User: How can a binder cover a surface where greasy side chains lie among charged ones, without stranding a charge away from water? The target is a bacterial HicA family toxin from a type II toxin-antitoxin system, and the binder is an 87-residue minibinder.

Target: MKLLEQAGAVFDREGRGDHIIYKREVGGKLLKAPVLESKKELPPEYSLMVFKQLGITDDEINKLVSP

Starting binder: GEEEEEEDEDFITSFEFAFSLLIEDPGRNVRRFVRSIAEYFAAMLSRREFERILRRAYERMKRRLSGRELERLERDYEAFRRAFARL

The predicted pose of the binder on its target:
Amino acid sequence: MKLLEQAGAVFDREGRGDHIIYKREVGGKLLKAPVLESKKELPPEYSLMVFKQLGITDDEINKLVSP
Amino acid sequence: GEEEEEEDEDFITSFEFAFSLLIEDPGRNVRRFVRSIAEYFAAMLSRREFERILRRAYERMKRRLSGRELERLERDYEAFRRAFARL
């Protein structure tokens, strides 16, 4: 959750059940990804998938997790 | 309705990226990756929704792929089905 927000992803809407939709604008395109609201941390594998879905590059991820 | 189809589309897109990640990195631990993703999605989706969404993502990826990438997709799709069946 923190890394998504640090990369510029913002809350879009609540989906059905426990999931929420995050959105991020990249080059005039609006990208969206579902995540579980009830889990505070995303599994590493799911985080990577969400980053790709929101257009977050490997360089951006590396900057966020290490200086 | 239209809202349900929009939410399905977000999940279908998620699975498409999951398949793309497996194809882009053939050295990735497929079994661990697939299990982690399936467990996460199983918490968000019913059994019927999971099966429907997974199949649609697979079919969309299948249209874009050929040769060895298509062979990997076929194996990865079955891996997801097996992982979900264990849940």

Expert: The starting design uses two helices. Its first runs past the target's Arg16 loop, strand residues such as Pro34, and a helix bearing Met49 and Gln53. Its second meets target Leu36, Glu45 and Tyr46. Every structure and binding outcome here comes from computation, with no measurement behind it.

User: The first step is Asp10Met, in the binder's first helix. What happens?

Expert: Asp10 makes only a backbone hydrogen bond to target Gln53. With methionine the modelled interface improves, and this becomes the current lead. Met10 keeps that bond and lies against target Ile21, Lys32, Ala33 and Pro34, while binder Glu4 and Glu7 gain contacts. A nonpolar side chain probably suits this largely hydrocarbon patch.

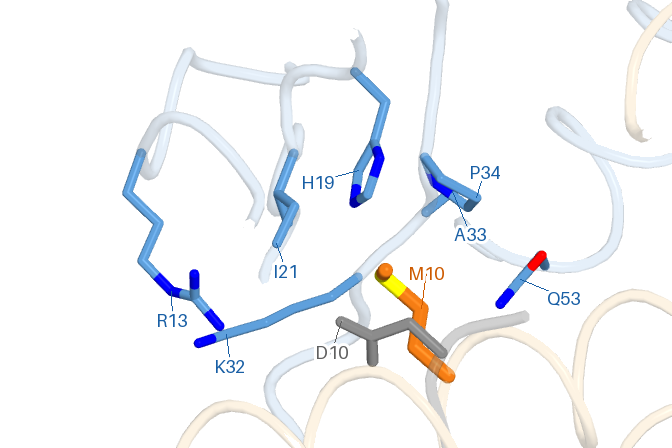
Asp10Met, with the old side chain gray, the new one orange, and target residues including Ile21, Lys32 and Pro34 blue. Dashes in these pictures mark polar contacts in a single prediction; the description keeps to bonds found in a majority of the models.

User: What about Met10Glu?

Expert: Met10 covers that strand patch, and replacing it is predicted to weaken binding, so methionine stays. Glu10 forms a salt bridge with target Arg13 but leaves Ala33 and Pro34, and binder Glu7 loses Arg13 and Ile21. The new charge pair apparently cannot repay the lost packing.

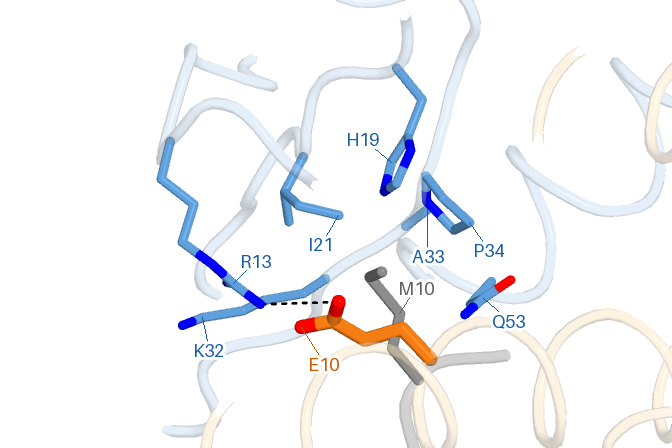
Met10Glu beside target Arg13, Ile21, Ala33 and Pro34.

User: And Phe17Ser?

Expert: Phe17 rests against Lys52 and Gln53 on the target helix. The modelled interface improves, and Ser17 joins the current lead. Serine touches the same residues, so the contacts do not explain the gain. Perhaps a small polar group sits more easily beside these polar side chains.

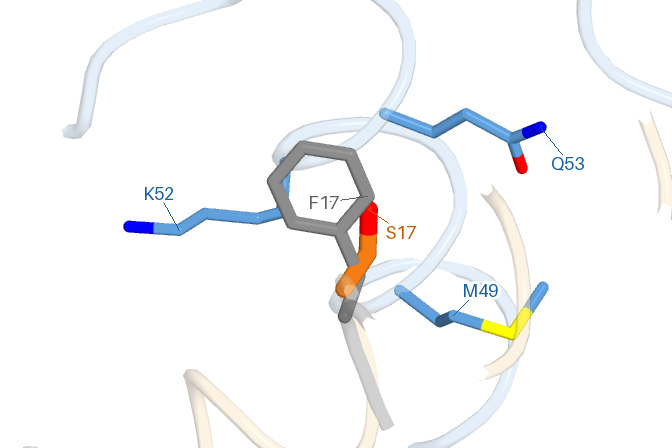
Phe17Ser near target Met49, Lys52 and Gln53.

User: What do Glu7His, Ala18Lys and Leu21Asp do together?

Expert: Glu7 pairs with target Arg13 and Arg16 and hydrogen-bonds to His19. Ala18 touches target Met49, and Leu21 meets Leu48, Met49 and Lys52. This step is predicted to weaken binding greatly and is dropped. No reliable bound arrangement emerges, so new contacts cannot be read. Putting charges against Met49 and removing the glutamate could both hurt, but their effects cannot be separated.

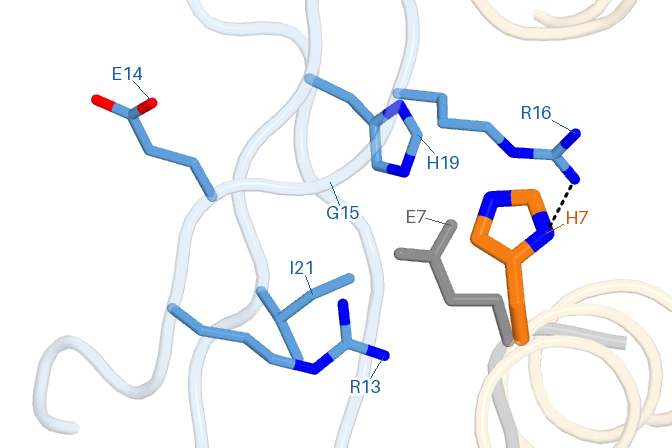
Glu7His with target Arg13, Arg16 and His19.

User: How does Glu71Arg fare?

Expert: Glu71, in the binder's fourth helix, has no lasting contact with the target. The modelled interface is essentially unchanged, and the current lead stands. Arginine finds no stable partner either, which probably explains why reversing the charge matters little.

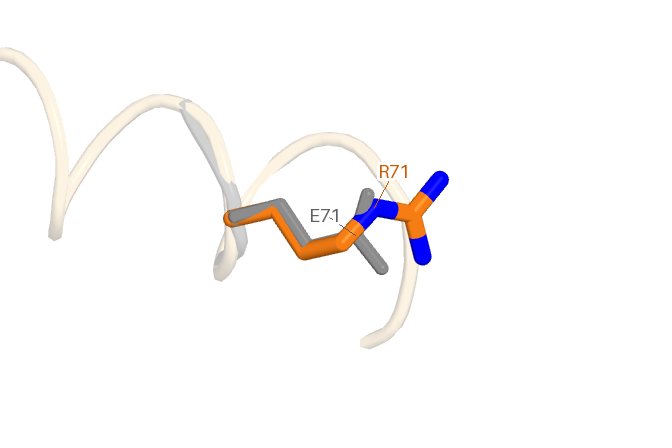
Glu71Arg, with no target residue near enough to draw.

User: What if the change is Glu7Asp?

Expert: Besides pairing with target Arg13 and Arg16, Glu7 reaches Gly15, His19, Ile21 and the Arg16 backbone. Predicted binding stays about level, and Glu7 is retained. The shorter aspartate keeps only the salt bridges, suggesting that charge matters more here than reach.

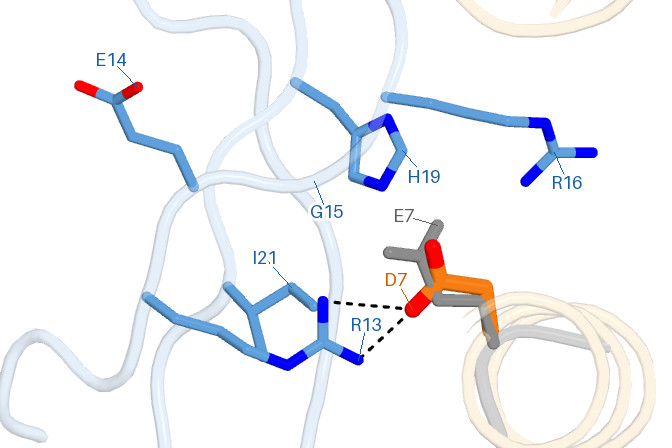
Glu7Asp beside target Arg13, Gly15, Arg16 and His19.

User: And Glu7Asp combined with Ser36Thr?

Expert: Glu7 has the contacts just described, while Ser36, in the second helix, hydrogen-bonds to target Glu45. The modelled interface holds steady, and neither change is kept. Asp7 now pairs only with Arg13. Thr36 gives up the hydrogen bond but nestles against target Pro43 and Glu45, possibly an even trade.

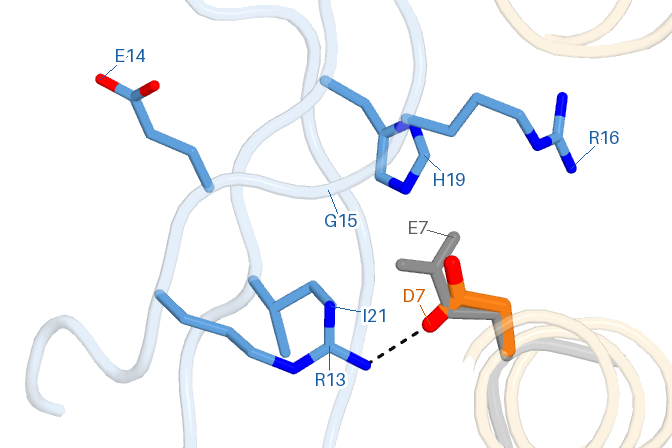
Glu7Asp near target Arg13, Arg16 and Ile21.

User: What does Glu3Gln do?

Expert: Glu3, near the binder's amino terminus, only grazes target Arg13. Predicted binding hardly moves, so the current lead remains. Gln3 brushes Arg13 and Arg16, and the position seems too peripheral for its charge to count.

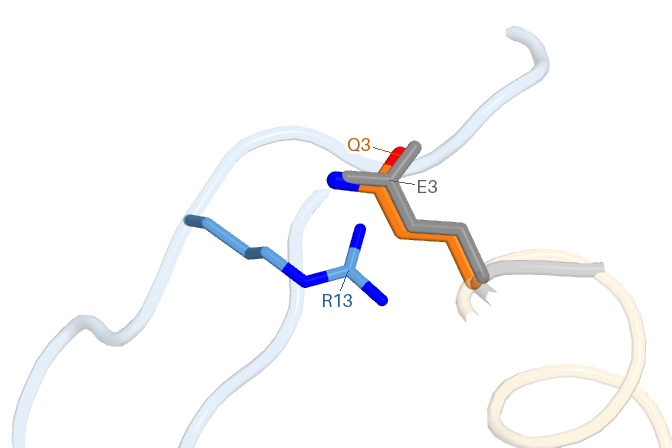
Glu3Gln beside target Arg13.

User: How does Met10Glu behave with Ser17 present?

Expert: Met10 still lies over target Ile21, Lys32, Ala33 and Pro34. The modelled interface deteriorates again, and the change is discarded. Glu10 pairs with Arg13 as binder Glu7 loses that partner, abandons Ala33 and Pro34, and now approaches the like charge of target Asp12. This reinforces the inference that the patch prefers a nonpolar neighbor.

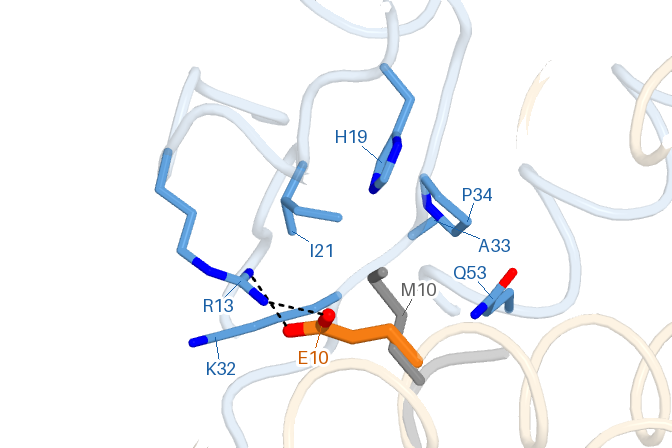
Met10Glu among target Arg13, Ile21, Lys32 and Pro34.

User: What about Tyr40Ile, in the second helix?

Expert: Tyr40 spreads across target Val35, Leu36, Lys39, Leu42, Pro43 and Tyr46, and hydrogen-bonds to the Leu36 backbone. The prediction is much the same, so tyrosine stays. Ile40 retains Leu36, Lys39, Pro43 and Tyr46, implying that the ring and its hydrogen bond are dispensable.

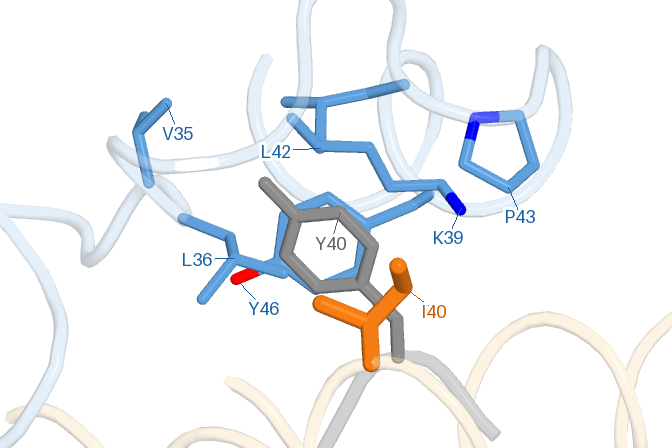
Tyr40Ile with target Leu36, Lys39, Pro43 and Tyr46.

User: The next step combines Thr13Gln, Ser36Thr and Tyr40Glu. What follows?

Expert: Thr13 touches target Gln53, Ser36 bonds to Glu45, and Tyr40 covers the surface around Lys39. Together the changes are predicted to strengthen binding, and all enter the current lead. Gln13 only skims Gln53, while Thr36 meets Pro43 and Glu45. Glu40 forms a salt bridge with Lys39 and still contacts Pro43 and Tyr46. That charge pair is a plausible contributor, though no variant isolates it.

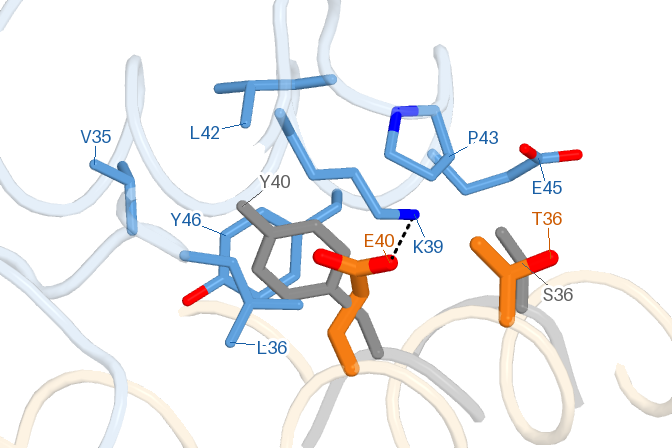
Tyr40Glu and Ser36Thr near target Lys39, Pro43, Glu45 and Tyr46.

User: What happens with Glu4Asp, Ile37Lys and Phe41Trp?

Expert: Glu4 pairs with target Arg16, and both Ile37 and Phe41 press against target Tyr46 and Met49. The modelled interface deteriorates sharply, leaving the current lead in place. The binder has no dependable placement from which to read contacts. A buried lysine or a crowded tryptophan could disrupt this hydrophobic patch, but no single change can be blamed.

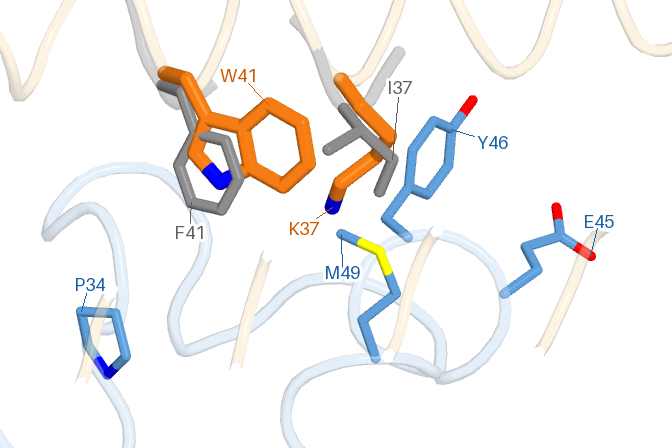
Ile37Lys and Phe41Trp with target Pro34, Glu45, Tyr46 and Met49.

User: And Glu4Ile, Phe11Met and Ala43Phe?

Expert: Glu4 has its salt bridge to target Arg16, Phe11 meets His19 and Pro34, and Ala43 touches Leu36. Expected binding is about the same, and none is carried forward. Ile4 makes a backbone hydrogen bond to Arg16, while Met11 and Phe43 keep their predecessors' partners. These positions may be tolerant, or gains and losses may cancel.

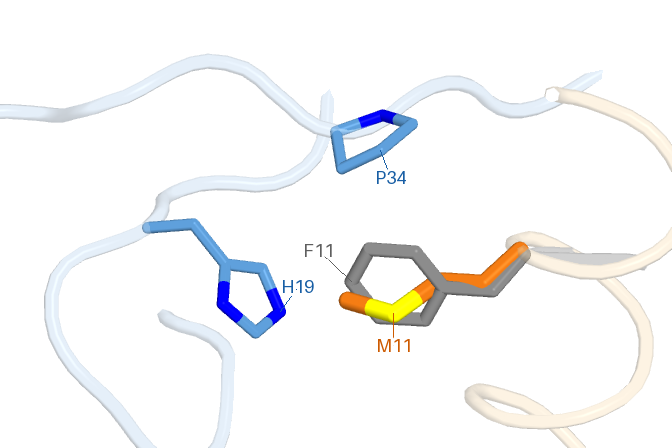
Phe11Met beside target His19 and Pro34.

User: What comes of Met10Ile with Phe41Leu?

Expert: Met10 occupies the target's strand patch, and Phe41 contacts Tyr46 and Met49. The modelled interface improves, making this the current lead. Ile10 keeps methionine's partners, while Leu41 retains only Tyr46. Elsewhere, binder Glu4, Glu6 and Gln13 gain contacts with target Arg16, Lys32 and Gln53 respectively, and Glu7 loses Arg13 and Ile21. The stiffer isoleucine or smaller leucine may help the helices settle, but the credit belongs to the pair.

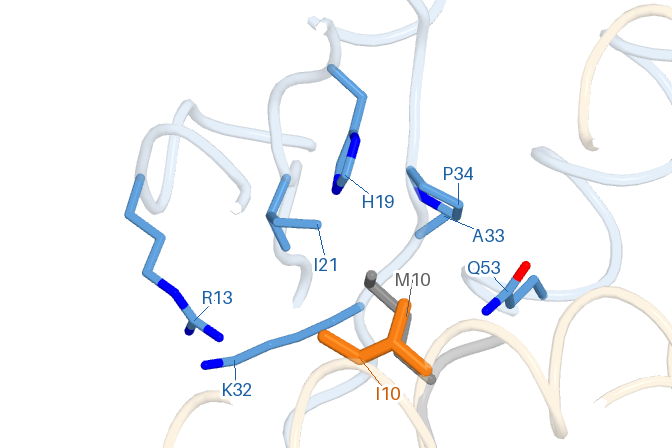
Met10Ile among target Ile21, Lys32, Ala33 and Pro34.

User: How about Leu65Val and Asp76Tyr?

Expert: Leu65 sits in a binder loop and Asp76 in the fourth helix, neither consistently touching the target. Predicted binding is little altered, and the changes are left behind. The replacements also stay out of the interface, the likely reason they matter so little.

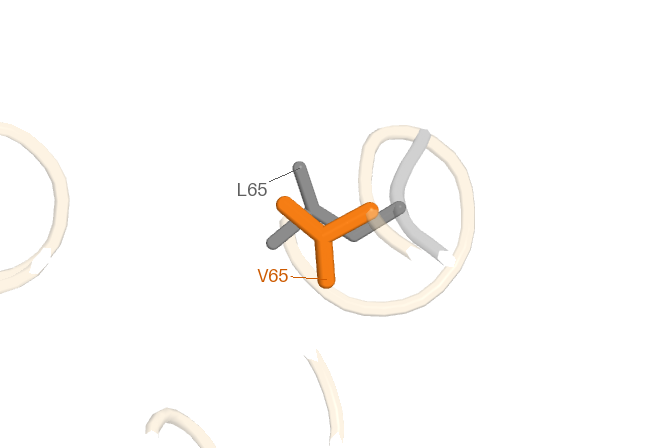
Leu65Val, with no target residue within drawing range.

User: What does Glu7Asp do in the current lead?

Expert: Here Glu7 contacts target Gly15, Arg16 and His19. The modelled interface is again comparable, and glutamate stays. Asp7 loses the hydrogen bonds but forms salt bridges with Arg13 and Arg16, consistent with either acid serving here.

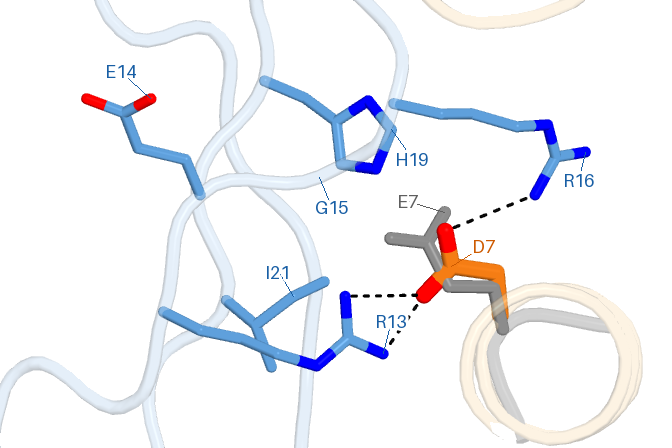
Glu7Asp with target Arg13, Gly15, Arg16 and His19.

User: What about Asp8Asn, Ile10Phe and Phe33Asp?

Expert: Asp8 pairs with target Arg16, Ile10 covers the strand patch, and Phe33 leans on Glu45. This step is predicted to weaken binding substantially and is not kept. Asn8 reduces the salt bridge to a hydrogen bond, Phe10 misses Ala33 and Pro34, and Asp33 puts a negative charge beside Glu45. Binder Leu21 also loses Met49. Repulsion, poor fit and a lost charge pair may all contribute.

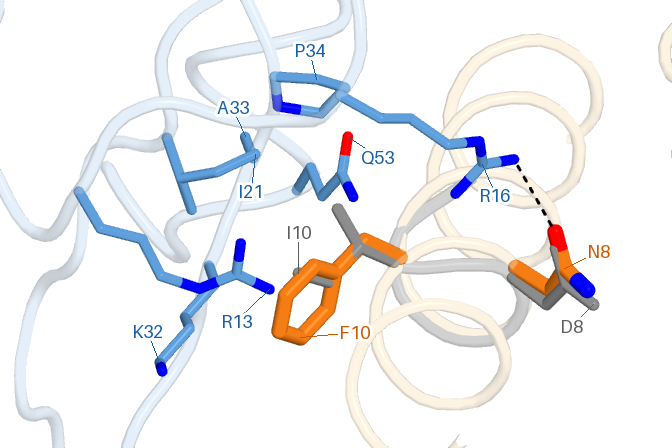
Ile10Phe and Asp8Asn near target Arg16, Ile21, Lys32 and Pro34.

User: And Glu71Arg on this background?

Expert: Glu71 still lacks a regular target partner. No appreciable shift in binding is predicted, so the current lead stands. Arg71 likewise makes no persistent contact, presumably because it lies too far away.

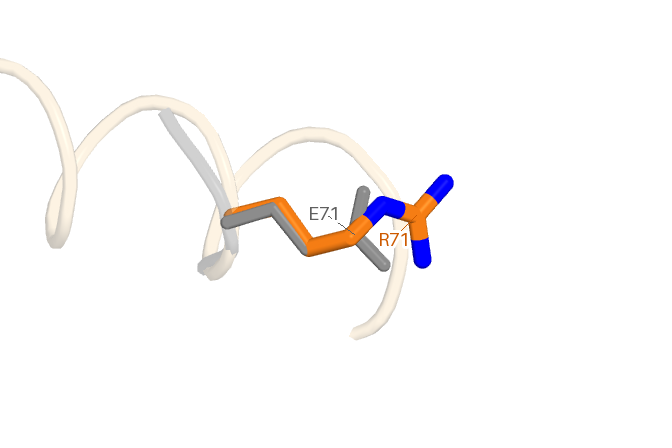
Glu71Arg, with no target residue close enough to show.

User: Which design comes out best overall?

Expert: It is the one formed by adding Met10Ile and Phe41Leu. Relative to the start it carries Asp10Ile, Thr13Gln, Phe17Ser, Ser36Thr, Tyr40Glu and Phe41Leu. Its interface is confidently modelled, and its predicted binding is far better.

Final binder: GEEEEEEDEIFIQSFESAFSLLIEDPGRNVRRFVRTIAEELAAMLSRREFERILRRAYERMKRRLSGRELERLERDYEAFRRAFARL

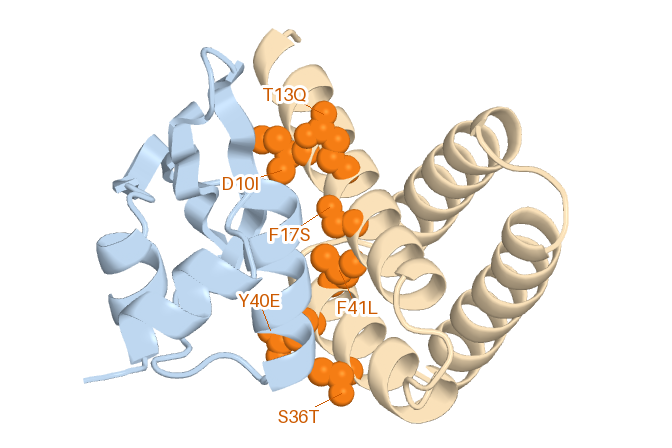
The whole final complex, with the target pale blue, the binder pale orange, and side chains that differ from the start as orange spheres.

User: So what does this target want from a binder?

Expert: The predictions favor a nonpolar center bordered by complementary charges. Binder position 10 does best with methionine or isoleucine over target Ile21, Ala33 and Pro34. Binder Ala18, Leu21, Ile37 and Leu41 cover the target helix around Tyr46 and Met49, while Phe11 and Met44 meet target His19 and Pro34. At position 17, serine is preferred to phenylalanine.

Around that center, the favored design places acids at binder positions 6, 7 and 8 near target Arg13, Arg16 and Lys32, with either acid tolerated at 7. Binder Glu24 pairs with target Lys52, Glu40 with Lys39, and Arg32 with Glu45, although none of these pairs is tested alone.

The predictions argue most directly against an acid at position 10. With less certainty, because the changes come in groups, they also discourage charges at 18, 21 and 37, an acid facing target Glu45, and bulkier rings at 10 or 41. The changes away from the interface offer no predicted benefit.